Engineer: The target is UPF0178 protein AHA_0543 from Aeromonas hydrophila: MPIWVDADACPIPVKEILYRAAHRAQVVTTLVANQGLRVPPSPFIKTQQVEKGFDVADHVIAQQVKPGDLVITGDIPLASWVIDAGGEALNPRGEIYTRETIKARLGMRNFMEELRSAGVQTGGPAPLNAADKQRFANALDKWLIRGKLS

The starting binder is a nanobody: QVQLVESGGGMVQPGGSLRLSCAASGFTFSNYFMSWVRRAPGKGPEWVSTISRSSLFDYYADSVKGRFTISRDNAKNTLYLQMNSLKPEDTALYYCARKNFRYLFTPDAGHWGQGTQVTVSS

How does it sit?

Analyst: It lies across a mostly helical surface. Numbering each chain sequentially, CDR2 residues S52, R53 and S54 surround target D84, while binder F57 and Y59 reach the helix carrying target R99, K103 and L106. In CDR1, F33 rests on target W81 and D84. In CDR3, F101 nestles among target D58, H59, P77, L78 and W81. All structures and binding changes here are computed predictions, not measurements.

Engineer: Is binding preserved in the S52N+S54N+F101Y variant?

Analyst: No, it's predicted to be reduced. Both serines hydrogen-bond to target D84 beforehand. Longer asparagines may fit poorly there, or tyrosine's hydroxyl may not suit the patch around target L78, but no reliable pose emerges to tell.

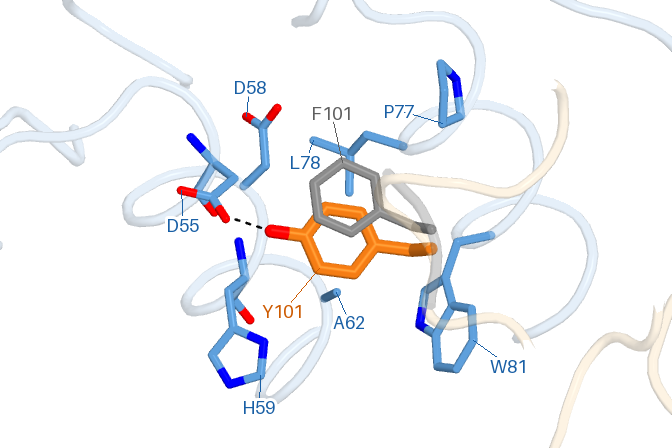
F101Y, with the old side chain gray, the new one orange, and target residues including H59, L78 and W81 blue. These views use one predicted model apiece and draw its polar contacts as dashes; a bond that most other predictions lack is treated as absent in the text.

Engineer: How would you describe the impact of S54W+R102K+L104H?

Analyst: Probably negative, though the prediction leaves doubt. This step replaces a hydrogen-bond partner of target D84, an arginine salt-bridged to target D55 and a leucine against target P77. Where the replacements sit is uncertain.

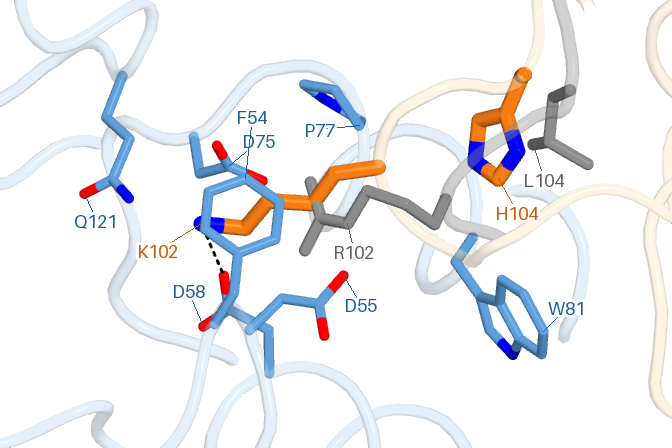
R102K+L104H with target D55, D75, P77 and W81.

Engineer: What consequence does F33W+F57L+F101P have?

Analyst: Predicted binding becomes weaker. Three packing rings change together, including F57 against target I83, D84 and R99. Without a dependable pose, no single mutation can be blamed.

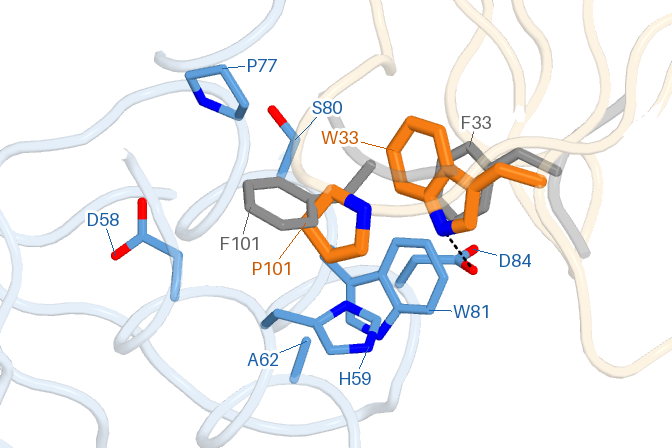
F33W+F101P with target H59, W81 and D84.

Engineer: What happens to affinity when S54N+S55N+Y59W is introduced?

Analyst: Computed affinity falls. Binder S55 has no stable contact, but S54 bonds to target D84, and Y59 to target S80. Tryptophan adds bulk and lacks tyrosine's hydroxyl, which might matter, though the new arrangement is unresolved.

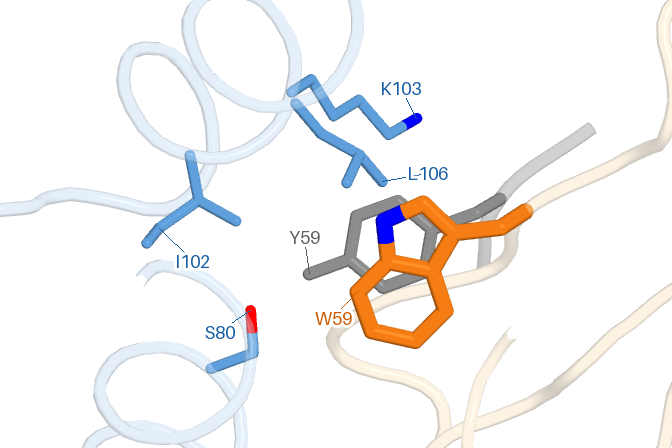
Y59W with target S80, I102, K103 and L106.

Engineer: What happens when the binder carries N100T+F105M?

Analyst: Binding is expected to deteriorate. Binder N100 only grazes target H59 and W81, whereas F105 lies against target P77 and L106. Branched threonine could strain the loop, or flexible methionine could pack less well; the model places neither reliably.

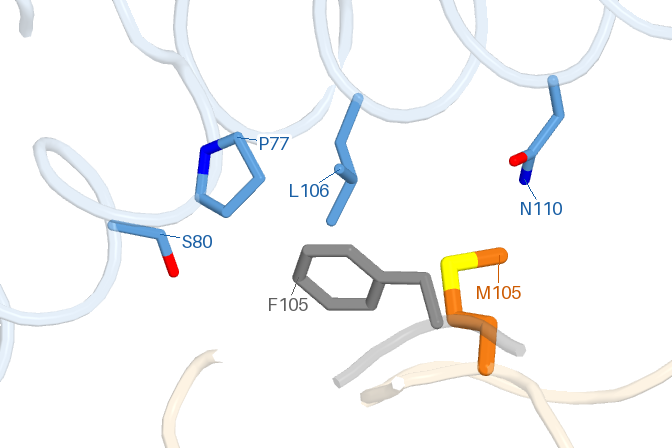
F105M with target P77, L106 and N110.

Engineer: Is F33S+L56I+L104V a gain-of-affinity change?

Analyst: No, it reduces predicted affinity. Binder L56 is marginal to the interface, but F33 covers target W81 and L104 meets target P77. Shrinking both plausibly sacrifices hydrophobic contact, although the resulting pose is uncertain.

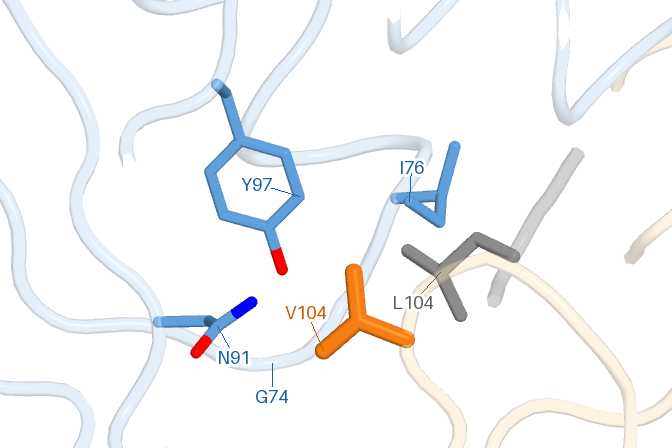
L104V, with the old binder laid onto the new pose, and target G74, I76, N91 and Y97.

Engineer: Is binding preserved with F101L+F105L?

Analyst: Yes, essentially preserved in the prediction. Both rings originally touch target P77. The leucines cannot be placed with confidence, but the result suggests these positions need not be aromatic. The starting sequence remains the best design so far.

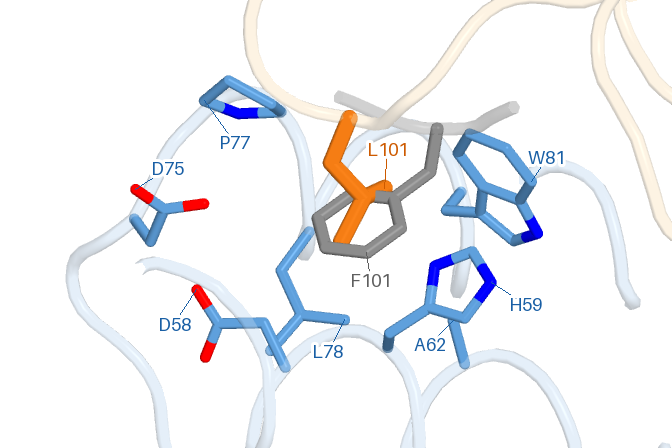
F101L with target H59, P77, L78 and W81.

Engineer: How would you describe the impact of F33W+F101P+F105L?

Analyst: Positive, the model predicts, making this the best design so far. The larger W33 keeps target W81 and D84 and adds S80 and L106. P101 retains target D58, H59 and W81, while L105 keeps target L106 and trades P77 for N110.

Broader packing may outweigh the polar bonds lost by binder R53 and Y59. The earlier F33W+F57L+F101P fares worse, so keeping F57, adding L105, or both appears to matter.

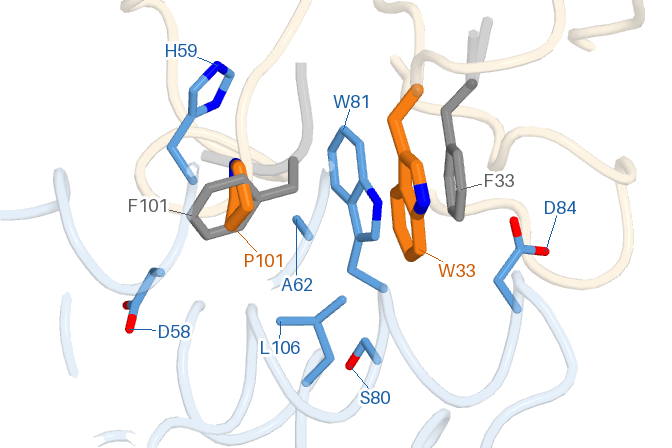
F33W+F101P with target H59, S80, W81, D84 and L106.

Engineer: What consequence does adding R53G+L56A+F57L have?

Analyst: Essentially none for predicted binding, but the pose changes. These positions leave the region around target D84 and R99 for target I17, A21, A137 and D141. The tie therefore says little about tolerance at the original site, and the mutations are not kept.

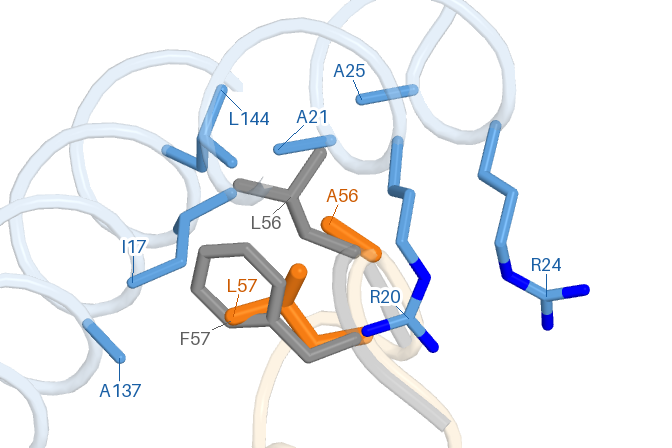
L56A+F57L, with the old binder laid onto the new pose, and target I17, A21 and A137.

Engineer: What happens to affinity with R53G+L56G+F57L?

Analyst: Predicted affinity falls sharply, and no trustworthy pose remains. The step removes side chains lying on target W81, A85 and R99, and shrinks binder F57. It differs from the previous variant only by glycine instead of alanine at 56, so extra loop flexibility may be costly here.

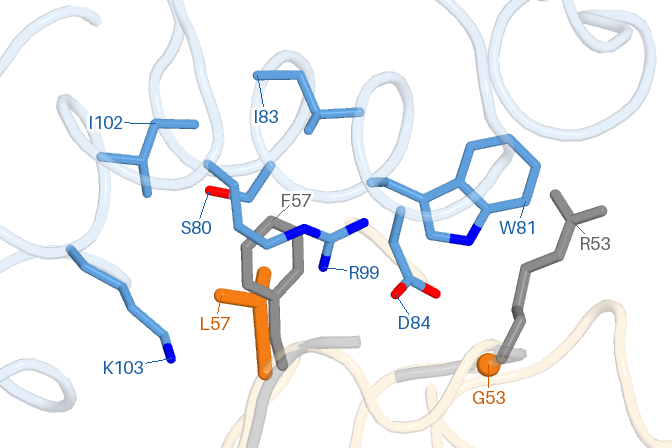
R53G+F57L with target W81, I83, D84 and K103.

Engineer: What happens when the binder carries N100S+G110D?

Analyst: Binding is predicted to improve, and both mutations join the best design so far. Binder N100's hydrogen bond to target D55 gives way to a serine that just brushes target H59 and W81, and position 110 makes no lasting contact either way. Binder P101 exchanges target D58 for A62. These contacts don't explain the gain.

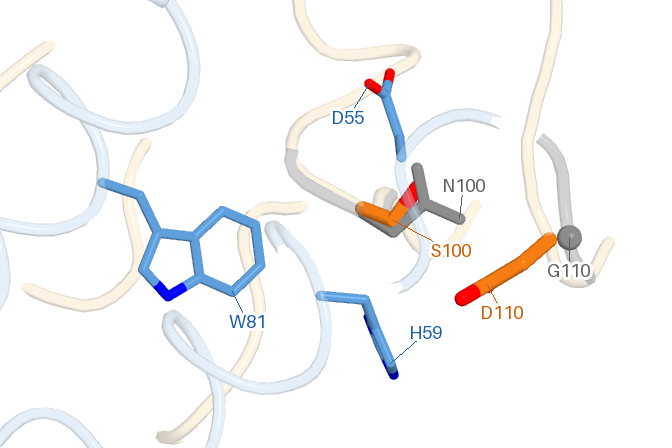
N100S+G110D with target D55, H59 and W81.

Engineer: Is N31G+F57L+D108G a gain-of-affinity change?

Analyst: No, modelled affinity drops. Binder positions 31 and 108 have little or no contact before or after. F57 spans target I83, D84, I102 and K103, while leucine reaches only K103, so losing the broad ring is the likeliest cause.

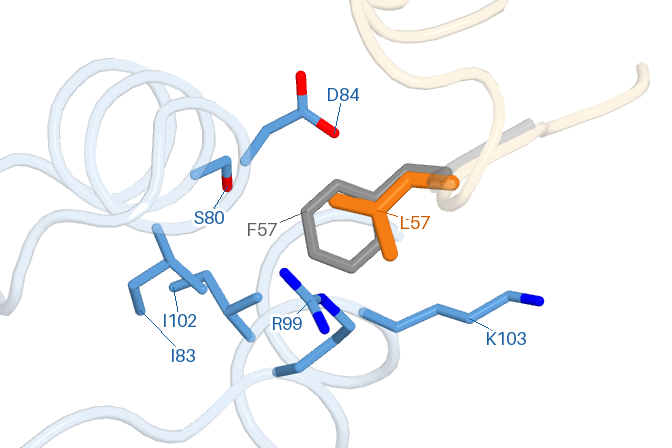
F57L with target I83, D84, I102 and K103.

Engineer: Is binding preserved with R53G+D108G+A109G?

Analyst: Preserved and greatly improved in the prediction, so this becomes the best design so far. G53 keeps arginine's backbone hydrogen bond to target D84, which needs no side chain, and binder 108 and 109 still make no steady contact. Glycines might let the loops settle better, but the contacts offer no explanation.

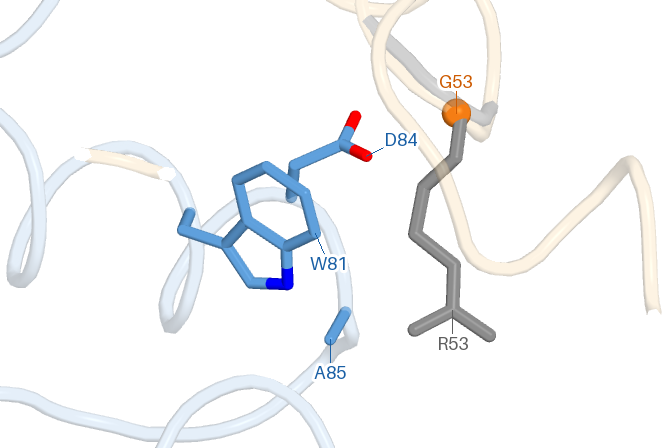
R53G with target W81, D84 and A85.

Engineer: How would you describe the impact of S54N+F57E+S100M?

Analyst: Negative, by the prediction. N54 adds bonding to target D84, M100 meets target H59, and E57 forms salt bridges with target R99 and K103. However, the ring's packing against target I83, D84 and I102 disappears. Charged groups pay to shed water, so the new bridges may not repay that loss.

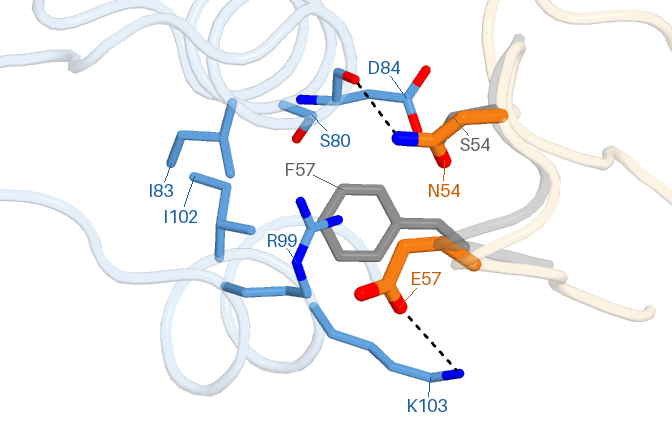
S54N+F57E with target I83, D84, R99 and K103.

Engineer: What consequence does Y59L+K99M have?

Analyst: Predicted binding becomes much weaker. Y59 hydrogen-bonds to the backbone of target K103 and lies along K103, L106 and G107. Leucine loses that bond and touches target L106 and F111. Binder 99 skims target W81 either way, so I suspect the tyrosine, although removing lysine's charge could contribute.

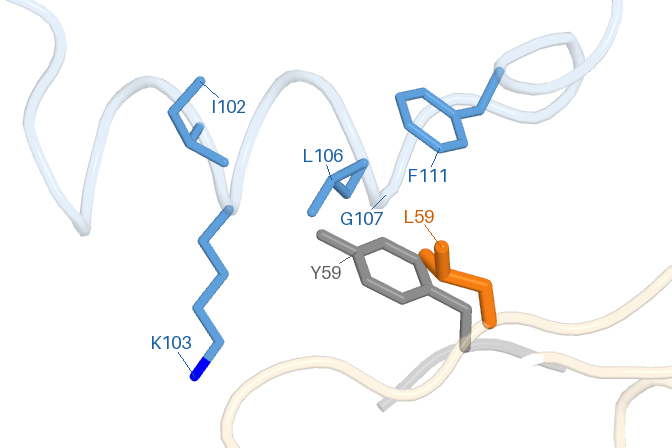
Y59L with target K103, L106, G107 and F111.

Engineer: What happens to affinity when G53R+P101L is introduced?

Analyst: Computed affinity falls. R53 adds contact with target W81, L101 swaps target A62 for D58 and H59, and binder R102 gains salt bridges to target D55 and D75. Yet binder Y32 loses target W81, and W33 loses target D84. The larger side chains may be nudging CDR1 away.

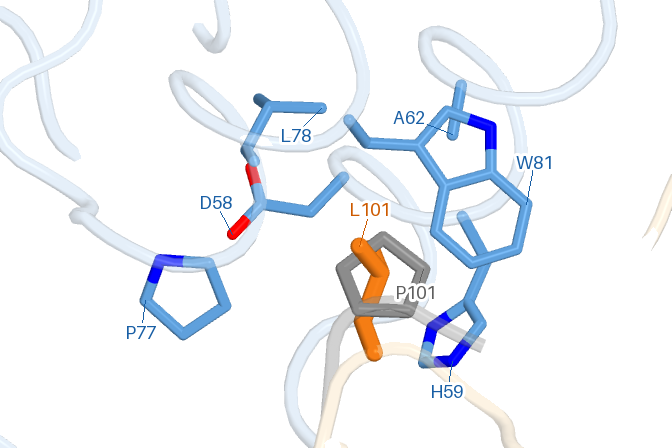
P101L with target D58, H59, A62 and W81.

Engineer: What happens when the binder carries L56Q+S100L+L104F?

Analyst: Binding is expected to deteriorate. Q56 replaces packing against target R99 with hydrogen bonds to target D84 and R99. L100 reaches target H59, and F104 keeps target P77 but leaves W81 for L106. Binder Y32, W33 and F57 each lose some packing, suggesting that the changes disturb the aromatic fit.

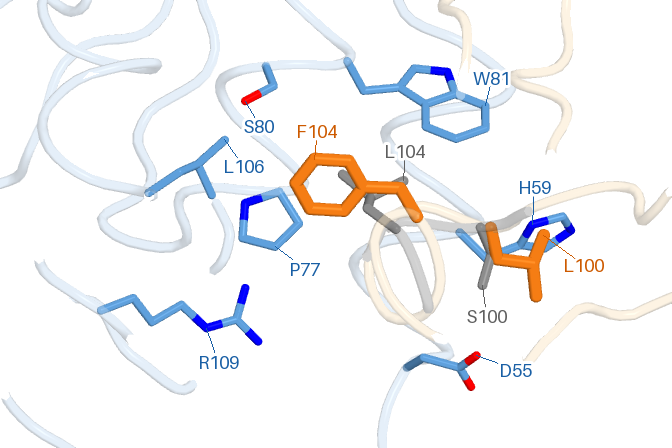
S100L+L104F with target H59, P77, W81 and L106.

Engineer: Which design is best overall?

Analyst: The one carrying F33W+R53G+N100S+F101P+F105L+D108G+A109G+G110D, with a confidently modelled interface and far better predicted binding than the start: QVQLVESGGGMVQPGGSLRLSCAASGFTFSNYWMSWVRRAPGKGPEWVSTISGSSLFDYYADSVKGRFTISRDNAKNTLYLQMNSLKPEDTALYYCARKSPRYLLTPGGDHWGQGTQVTVSS

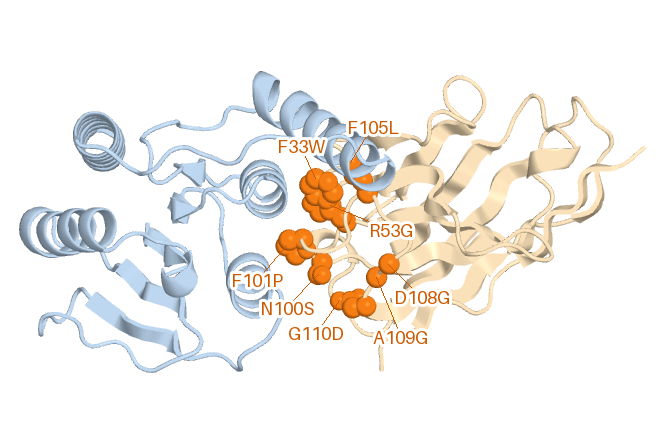
The final complex, with the target pale blue, the binder pale orange and side chains that differ from the start as orange spheres.

Engineer: What does this target want from a binder?

Analyst: Since mutations come in groups, individual preferences are inferences. The predictions favor small residues around target D84, with binder S52 and S54 offering hydroxyls and G53 its backbone. They favor aromatics alongside: Y32 and W33 on target W81, F57 across target I83, I102 and K103, and Y59 bonded to target K103's backbone. Binder D58 pairs with that lysine's charge.

In CDR3, they favor a small S100, compact P101 and aliphatic L104 against target P77 and W81, and L105 against target L106 and N110. Binder G108, G109 and D110 accompany gains without steady contact.

They disfavor replacing the rings at binder 57 and 59, enlarging 54 or 100, and trading broad packing for extra hydrogen bonds or salt bridges.